# Notebook: an antibody Fv against a DUF2642 domain-containing protein

Target, a DUF2642 domain-containing protein from Paenibacillus: MNLMDRLAQHVKHEVMLQAEGFASEAGMLQKVGKRFIRVSDQYFVPHTLHEIVLLNGPRKQGAASVSLRTTYGGSFSAELVKVGTDFAEVVVSREAARTKQWVLIPLARVISIEETG

Starting binder, an antibody Fv with chains H: and L:, each numbered sequentially: VH: DVQLQESGPSLVKPSQTLSLTCSVTGDSLTKEYWSWIRKFPGNRLEYMGYVDSDDDSDYNPSLKSRISITRDTSKNQYYLDLNSVTTEDTATYYCANVFFDYWGQGTLVTVSA VL: DIVLTQSPATLSVTPGNSVSLSCRASQSIDRSVHWYQQKSHESPRLLIKYATYLESGIPSRFRGRGRGTRFRLSINSVETEDFGMYFCQQSQDSPYTFGGGTKLEIK

Predicted starting complex, target first:
């Protein structure tokens, strides 16, 4: 499964998009094309983003505790859900959210994933 | 357009397994997550669980020991198996996508001796 | 589990009047609430997603509001086809749960 196929499963659900100097508000994922997604009437290129936060919809429990090292924000702890052909899906606790977040990260943004548990 | 249709027995004896099939037309099982919901007498709705594109499932904890939701992508069908039924499992059973914007017509299943 | 409490249980209204249905969550679900209509002998029909998004094909007299723990469904100028059961449902946390419903009936 690639990132675009995974995103297609979340059409009609809310996401937040994060990149260098950019963080979107919650918005509905309206359409998934070959290289673009439409969120709240704007088009984005998912592979240029740092993170895509899945705000609702079907979300699986993480299977293993990992340390995820990224190109954009160093290392952080997460629970690994899946590694697709070009993305990682993780569950991470964020202080600002006060809850767990389900996050898709393009593998171009991932340096390493190491089991810690 | 997407259409869902439940099929299976309308009467099941206590202690047996309730087995239902949902046939999906107009879409592929691989595009979305597919769920079962039931409506008890008295209009109470209960989410039972779903199966995803990787054949992983998420079940309501109240049913986790008795429920299995599976799929067959070659037939574009997915299934509910509920073990060890009692009269309290008498309900109308619906198949639906996990976003609940497509629903089957529902099938009444009575559990009776 | 997140409990959704709908009120009133039954709402009697004369066609042409407006109504508002309430759904309250036992904990914050942000905007992860959805509204369904179910008429006699029919399957549920999705009306509103994520508190405020009107589903395609649903008349604009339906409107959703709320965030956090308190949500409302409004129907402006109720029509005879609007009578039936209304359910709210949350998708913030597993297991997903439904409210007990509000019956909208002719006065």
């Amino acid at each position: 499964m690639n990132l675009m196929d995974r995103l297609a499963q979340h059409v009609k659900h809310e996401v937040m998009l994060q990149a260098e100097g950019f963080a979107s508000e919650a918005g509905m994922l309206q359409k998934v094309g070959k290289r673009f997604i439409r969120v709240s009437d704007q088009y984005f290129v998912p592979h240029t983003l740092h993170e895509i936060v899945l705000l609702n919809g079907p979300r699986k429990q993480g299977a293993a505790s990992v340390s995820l090292r990224t190109t954009y924000g160093g290392s952080f702890s997460a629970e690994l859900v899946k590694v697709g052909t070009d993305f990682a899906e993780v569950v991470v606790s964020r202080e600002a959210a006060r809850t767990k977040q389900w996050v898709l990260i393009p593998l171009a943004r991932v340096i390493s994933i190491e089991e810690t548990g | 357009d997407v259409q869902l249709q439940e099929s299976g027995p309308s009467l099941v004896k206590p202690s047996q397994t309730l087995s239902l099939t949902c046939s999906v037309t107009g879409d592929s099982l691989t595009k979305e997550y597919w769920s079962w919901i039931r409506k008890f007498p008295g209009n109470r709705l209960e989410y039972m669980g779903y199966v995803d594109s990787d054949d992983d499932s998420d079940y309501n904890p109240s049913l986790k020991s008795r429920i299995s939701i599976t799929r067959d992508t070659s037939k574009n069908q997915y299934y509910l198996d509920l073990n060890s039924v009692t009269t309290e499992d008498t309900a109308t059973y619906y198949c639906a996508n996990v976003f609940f914007d497509y629903w089957g017509q529902g099938t009444l299943v009575t559990v009776s001796a | 589990d997140i409990v959704l409490t709908q009120s009133p249980a039954t709402l009697s209204v004369t066609p042409g009047n407006s109504v508002s249905l309430s759904c309250r969550a036992s904990q914050s679900i942000d905007r992860s609430v959805h509204w369904y209509q179910q008429k006699s002998h029919e399957s549920p029909r999705l009306l509103i997603k994520y508190a405020t998004y009107l589903e395609s094909g649903i008349p604009s007299r339906f409107r959703g509001r709320g965030r956090g723990t308190r949500f409302r469904l409004s129907i402006n100028s109720v029509e005879t086809e609007d009578f039936g059961m209304y359910f709210c449902q949350q998708s913030q946390d597993s297991p997903y749960t439904f409210g007990g419903g509000t019956k909208l009936e002719i006065k």

Every structure and binding effect below was computed; none was measured.

## Step 1: Y to F at position L:53

The L:Y53F variant was predicted to associate with the target more readily than the starting design, so it became the template. L:Y53 had lain against target M28. L:F53 sat against target E14 and A26 instead. Elsewhere, the backbone of H:K31 gained an H-bond to target Q9, while H:D101 lost its salt bridge with target K12. The tyrosine hydroxyl had made no modelled H-bond, so losing it probably cost little, and the less polar ring may suit the side chain of A26.

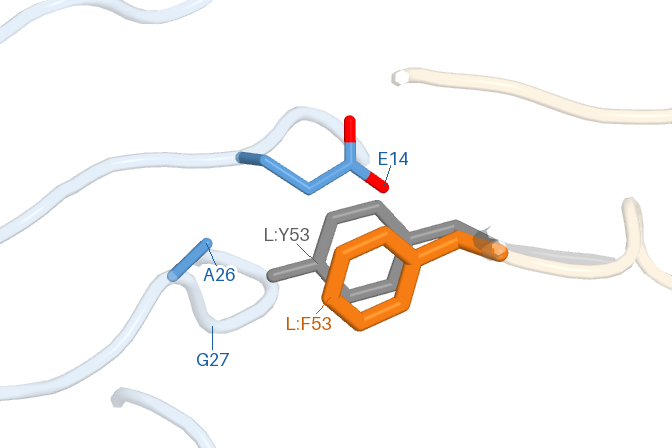
Close-up of Y to F at position L:53, the old binder laid onto the new pose, with the old side chain gray, the new one orange and target E14, A26 and G27 blue. Each close-up shows one of several predicted models, with close polar atoms joined by dashes; the text goes by what most predictions agree on, which may be fewer bonds.

## Step 2: Q to S at position L:92

The likely effect of this substitution was much weaker predicted binding, and the template stayed as it was. L:Q92 had packed against target T99, and its side chain had held an H-bond to the backbone of target K100. With serine there, the model gave no reliable placement of the residue, so no new contacts can be read. Serine is polar too, but shorter, and was probably unable to replace both contacts.

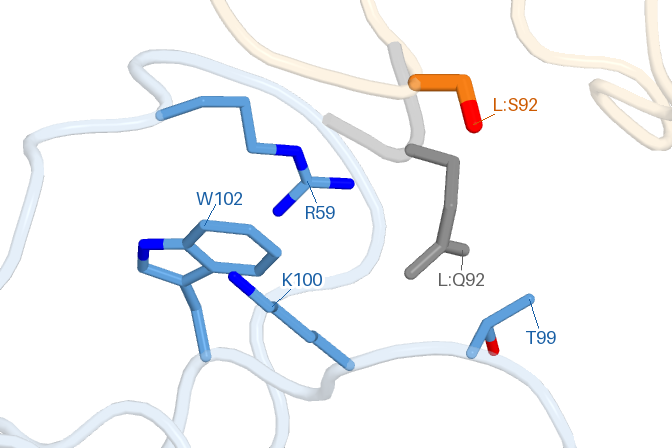
Close-up of Q to S at position L:92, with target R59, T99, K100 and W102 drawn.

## Step 3: S to N at position L:94 and Y to L at position L:96

The double variant's predicted grip on the target was tighter than before, and both substitutions entered the template. L:S94 had only packed against target R59. L:N94 kept that packing and added a side-chain H-bond to the R59 backbone. L:Y96 had made side-chain H-bonds to the backbones of target G57 and R59 and packed on R59; L:L96 kept only a marginal contact with R59. The amide of asparagine may have made up for what the tyrosine gave, but the two changes were never tested apart.

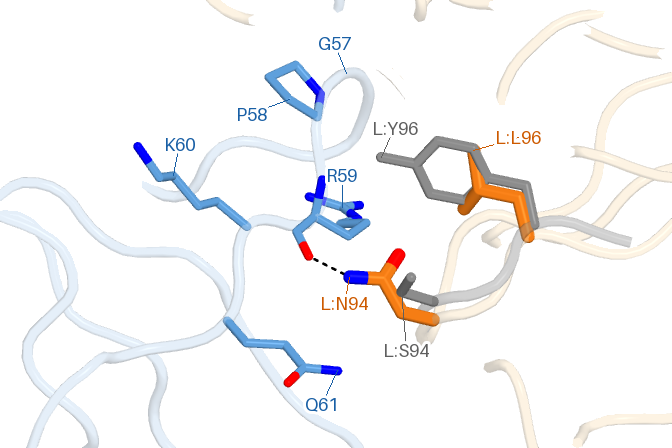
Close-up of S to N at position L:94 and Y to L at position L:96, with target G57, P58, R59, K60 and Q61 drawn.

## Step 4: D to E at position H:101

Judged against the template, this variant's predicted hold on the target was looser, and the substitution was dropped. H:D101 had made only slight contact with target H13. H:E101 reached it fully, with both an H-bond and packing, and L:Y50 gained packing on target E14. The modelled contacts grew, so they do not explain the poorer prediction.

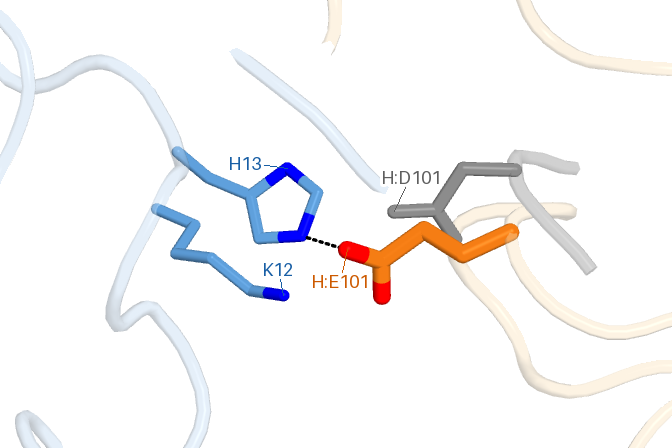
Close-up of D to E at position H:101, with target K12 and H13 drawn.

## Step 5: V to G at position H:98

The takeaway for V to G at H:98 was that predicted binding improved, and glycine joined the template. H:V98 had packed against target P58. H:G98, with no side chain, grazed target G57 and P58. Meanwhile H:Y33 gained an H-bond to target R6. Removing bulk here may have let neighboring residues settle better, though that is only an inference.

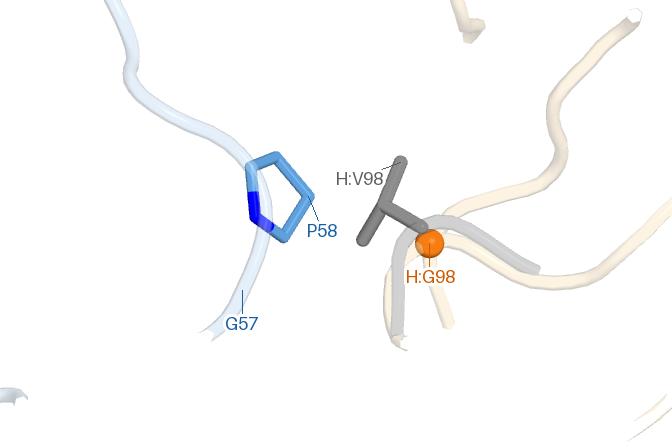
Close-up of V to G at position H:98, with target G57 and P58 drawn.

## Step 6: S to G at position L:91 and Q to A at position L:92

This double variant was predicted to associate less readily than the template, which was kept. The backbone H-bond from L:91 to target R59 survived. At L:92, packing on target T99 and K100 and the side-chain H-bond to the K100 backbone all vanished, leaving a backbone H-bond to R59. H:Y33 gained contact with target H10, but H:D52 lost its salt bridge with target K60, and L:K49 lost its own with target E14. Alanine's side chain cannot form H-bonds, a plausible part of the loss, though this pair alone could not assign it.

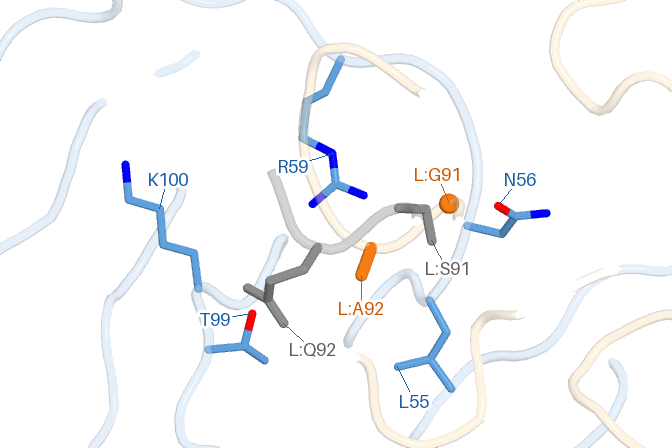
Close-up of S to G at position L:91 and Q to A at position L:92, with target L55, N56, R59, T99 and K100 drawn.

## Step 7: Y to E at position L:50

The likely effect of this substitution was weaker predicted binding, and tyrosine stayed in the template. L:Y50 had packed on target A26 and L55. L:E50 kept L55 but exchanged A26 for target E14. The salt bridge from H:D52 to target K60 was lost, as was the H-bond from L:N94 to the R59 backbone. Placing a negative charge beside the acidic E14 was probably unfavorable.

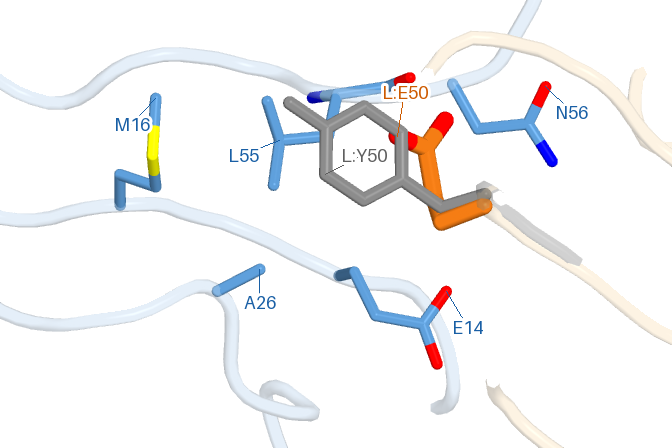
Close-up of Y to E at position L:50, with target E14, M16, A26, L55 and N56 drawn.

## Step 8: G to V at position H:98, Q to S at position L:92 and N to V at position L:94

The triple variant's predicted grip on the target was looser than before, and none of the three was kept. H:V98 packed on target P58 again, but H:Y33 lost its H-bond to target R6. L:S92 made an H-bond to target T99 in place of the glutamine's contacts with T99 and K100. L:V94 packed on target R59 and Q61, but its nonpolar side chain could not keep asparagine's H-bond to the R59 backbone. The three shares cannot be separated.

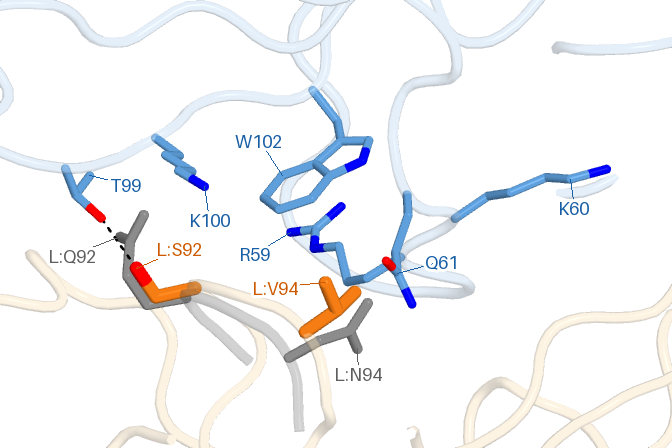
Close-up of Q to S at position L:92 and N to V at position L:94, with target R59, K60, Q61, T99, K100 and W102 drawn.

## Step 9: Y to L at position H:33

Judged against the template, this variant's predicted hold on the target was far looser, and tyrosine stayed. H:Y33 had made H-bonds to target R6 and Q9 while packing on Q9 and P58. The model could not place H:L33 with confidence. Leucine has neither an aromatic ring nor a polar group, so it probably could not stand in for tyrosine between these polar and nonpolar neighbors.

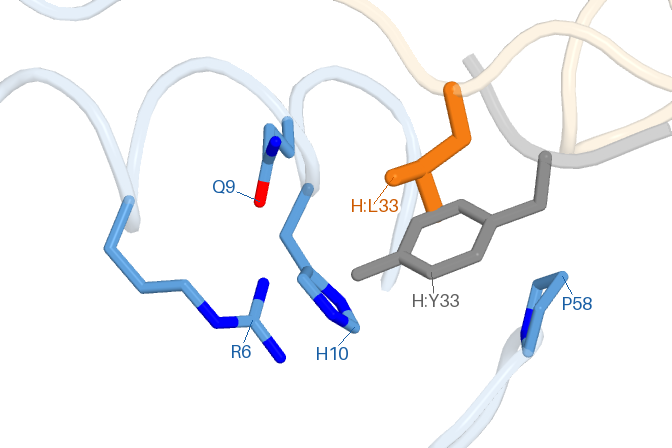
Close-up of Y to L at position H:33, with target R6, Q9, H10 and P58 drawn.

## Step 10: Y to H at position H:33, S to V at position L:28 and F to L at position L:53

The takeaway for this trio was that predicted binding held about steady, and the template was left unchanged. H:H33 kept packing on target P58 but lost tyrosine's contacts with R6 and Q9. L:V28 gained packing on target T99, where serine had made only slight contact. L:L53 kept target E14 and gave up A26. Gains and losses may have offset one another, but the contacts do not show which substitution helped or hurt.

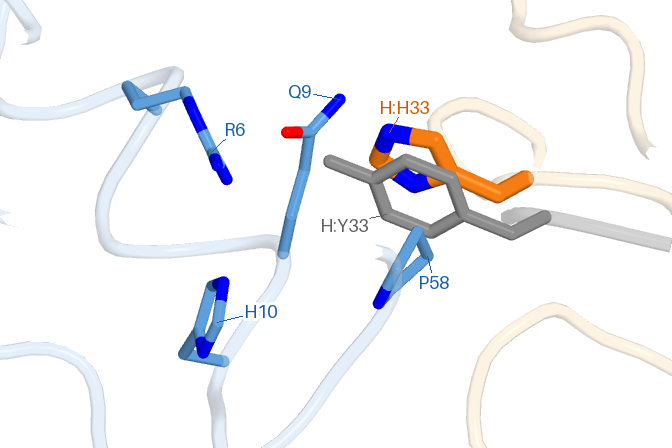
Close-up of Y to H at position H:33, with target R6, Q9, H10 and P58 drawn.

## Step 11: D to E at position H:101 and F to Y at position L:53

This pair was predicted to associate less readily than the template, and neither substitution was kept. H:E101 again formed an H-bond to target H13. L:Y53 made an H-bond to target E14 and packed on E14 and M28, leaving A26. Against those gains, L:K49 lost its salt bridge with E14. The result agrees with Steps 1 and 4, where F was favored at L:53 and E was disfavored at H:101, but their shares here are unknown.

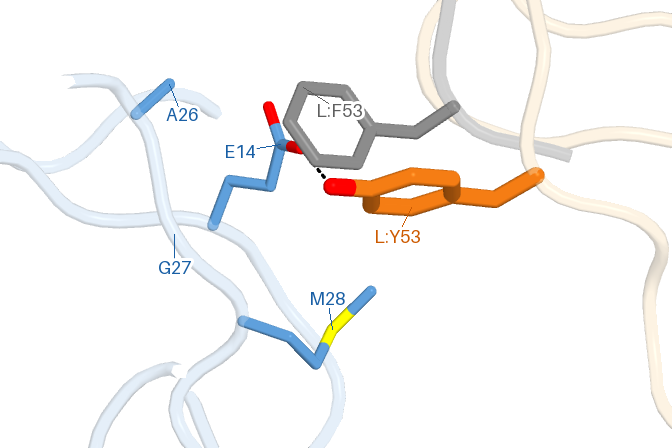
Close-up of F to Y at position L:53, with target E14, A26, G27 and M28 drawn.

## Step 12: G to V at position H:98, T to N at position L:52 and Q to N at position L:92

The likely effect of this trio was much weaker predicted binding, and the template stood. H:V98 packed on target P58, while H:Y33 lost its packing there. Position L:52 had no steady target contact before or after. L:N92 kept only a backbone H-bond to target R59, losing glutamine's contacts with T99 and K100. Asparagine carries the same amide on a shorter side chain, which may not reach, though H:98 changed as well.

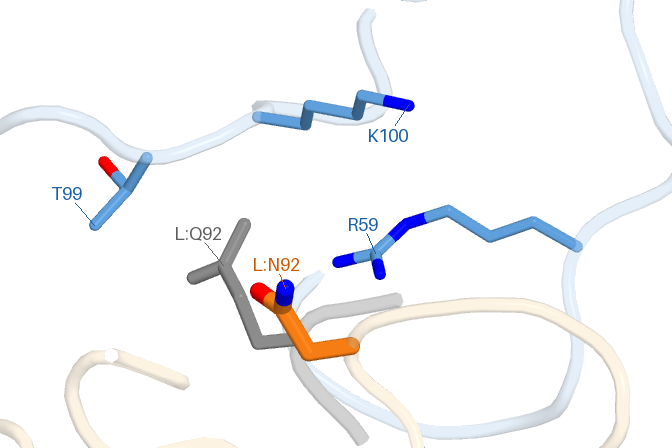
Close-up of Q to N at position L:92, with target R59, T99 and K100 drawn.

## Step 13: S to G at position L:91

This variant's predicted grip on the target was tighter than before, and glycine entered the template. The backbone H-bond from L:91 to target R59 was unchanged. L:H34 lost its contacts with target N56, and L:D93 its packing on K100, so the contacts do not explain the gain. The result does inform Step 6: with L:S91G favorable alone in the same template, the loss there points to alanine at L:92.

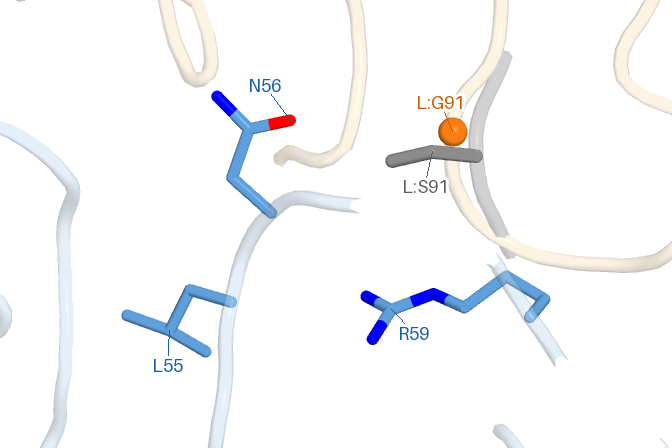
Close-up of S to G at position L:91, with target L55, N56 and R59 drawn.

## Step 14: S to T at position L:32

Judged against the template, this variant's predicted hold on the target was looser, and serine stayed. L:S32 had only brushed target L55 and R59. L:T32 made a side-chain H-bond to the L55 backbone and packed on target N56, and H:Y33 gained contacts with H10. However, L:K49 lost its salt bridge with target E14, and L:Y50 its packing on A26. Those losses may have outweighed the local gains.

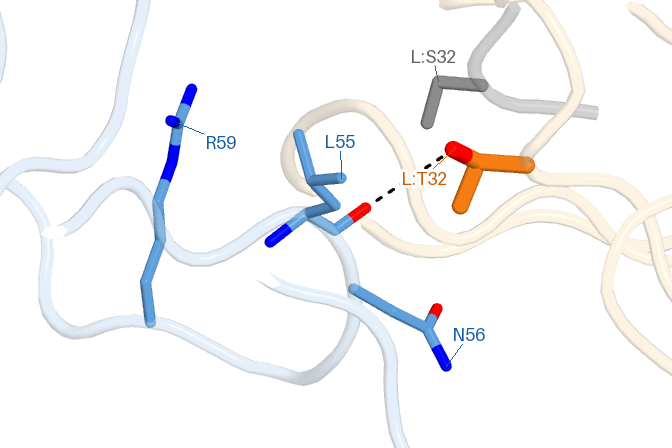
Close-up of S to T at position L:32, with target L55, N56 and R59 drawn.

## Step 15: Q to S at position L:92

The takeaway for Q to S at L:92, now tested beside L:G91, was that predicted binding deteriorated greatly; glutamine was retained. L:Q92 had packed on target T99 and made its side-chain H-bond to the K100 backbone. L:S92 kept neither, showing only a backbone H-bond to target R59. As in Step 2, the shorter side chain probably fell short.

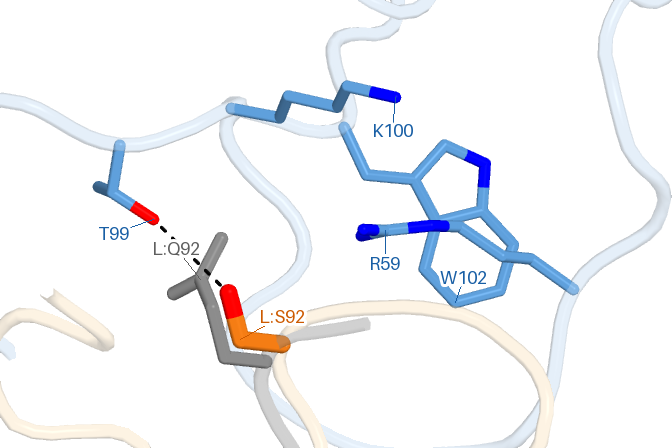
Close-up of Q to S at position L:92, with target R59, T99, K100 and W102 drawn.

## Step 16: D to S at position H:56, Y to L at position H:102 and Y to L at position L:50

This triple variant was predicted to associate more readily than the template, and all three substitutions were carried forward. H:S56 replaced aspartate's salt bridge to target K60 with an H-bond. H:Y102 had made slight contact with target K12; H:L102 made none that was steady. L:L50 packed on target E14 and L55 rather than A26 and L55. H:Y33 also gained an H-bond and packing on H10. Nonpolar leucine suits L55, but the gain cannot be credited to any one change.

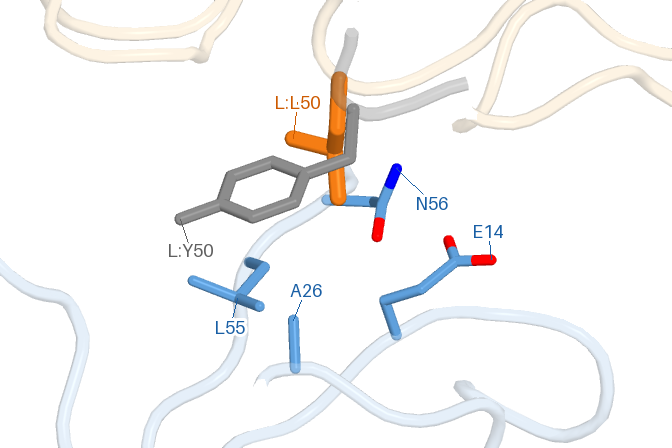
Close-up of Y to L at position L:50, with target E14, A26, L55 and N56 drawn.

## Step 17: E to G at position H:32, S to D at position H:56 and D to G at position L:30

The likely effect of this trio was weaker predicted binding, and the template was kept. H:G32 touched target Q9 as slightly as glutamate had. H:D56 regained its salt bridge with target K60, but L:G30 lost most of aspartate's packing on T99. Elsewhere, H:D52 lost its salt bridge with target R6, and the H:K31 backbone its H-bond to Q9. These losses may have outweighed the restored charge pair, but the shares remain unresolved.

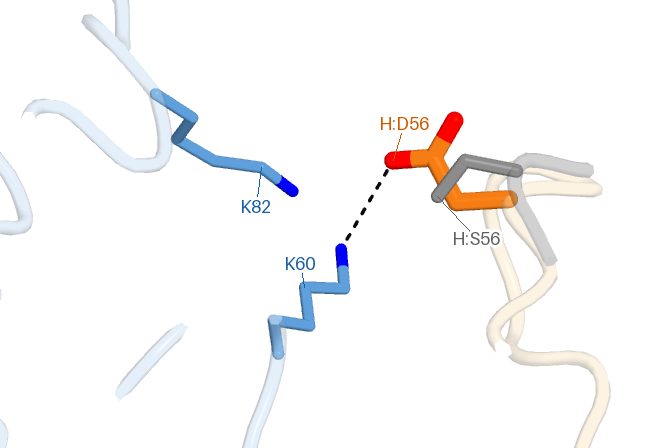
Close-up of S to D at position H:56, with target K60 and K82 drawn.

## Final design

The best design was the Step 16 template, predicted to bind far better than the start: VH: DVQLQESGPSLVKPSQTLSLTCSVTGDSLTKEYWSWIRKFPGNRLEYMGYVDSDDSSDYNPSLKSRISITRDTSKNQYYLDLNSVTTEDTATYYCANGFFDLWGQGTLVTVSA VL: DIVLTQSPATLSVTPGNSVSLSCRASQSIDRSVHWYQQKSHESPRLLIKLATFLESGIPSRFRGRGRGTRFRLSINSVETEDFGMYFCQQGQDNPLTFGGGTKLEIK

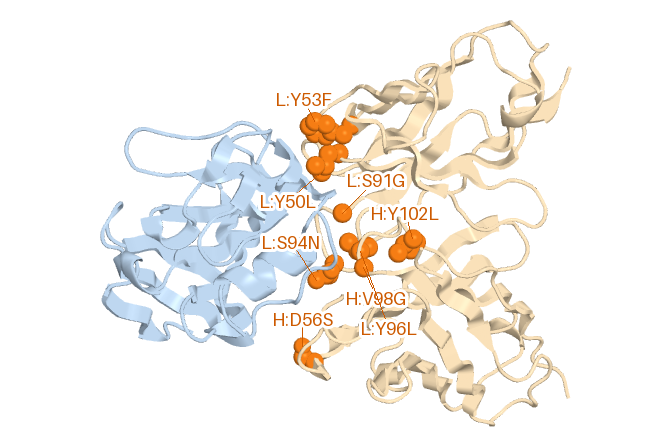
The whole final complex, with the target pale blue, the binder pale orange and the side chains that differ from the start shown as orange spheres.

## What this target wants from a binder

The predictions most clearly favor glutamine at L:92, whose side chain packs on target T99 and bonds to the K100 backbone. Serine alone was predicted far worse twice, and variants containing alanine or asparagine also lost ground. At H:33 they favor tyrosine, which combines an aromatic ring with H-bonds to target R6, Q9 and H10. Leucine was predicted far worse, while histidine was tolerated only alongside two other changes.

Around target K60 and K82, the acids H:D52 and H:D54 supply matching charge. H:56 need not be acidic: serine was part of a better-ranked design. At L:53, phenylalanine was favored over tyrosine beside E14 and A26. At L:50, glutamate is best avoided near E14; leucine looks suitable, though it arrived with other changes. Asparagine at L:94 offers an H-bond to the R59 backbone, with similar doubt.

Small residues were favored at H:98 and L:91, where glycine improved the prediction alone. Adding length at H:101 or bulk at L:32 was unfavorable despite new local contacts. A longer contact list, then, did not by itself mean better predicted binding.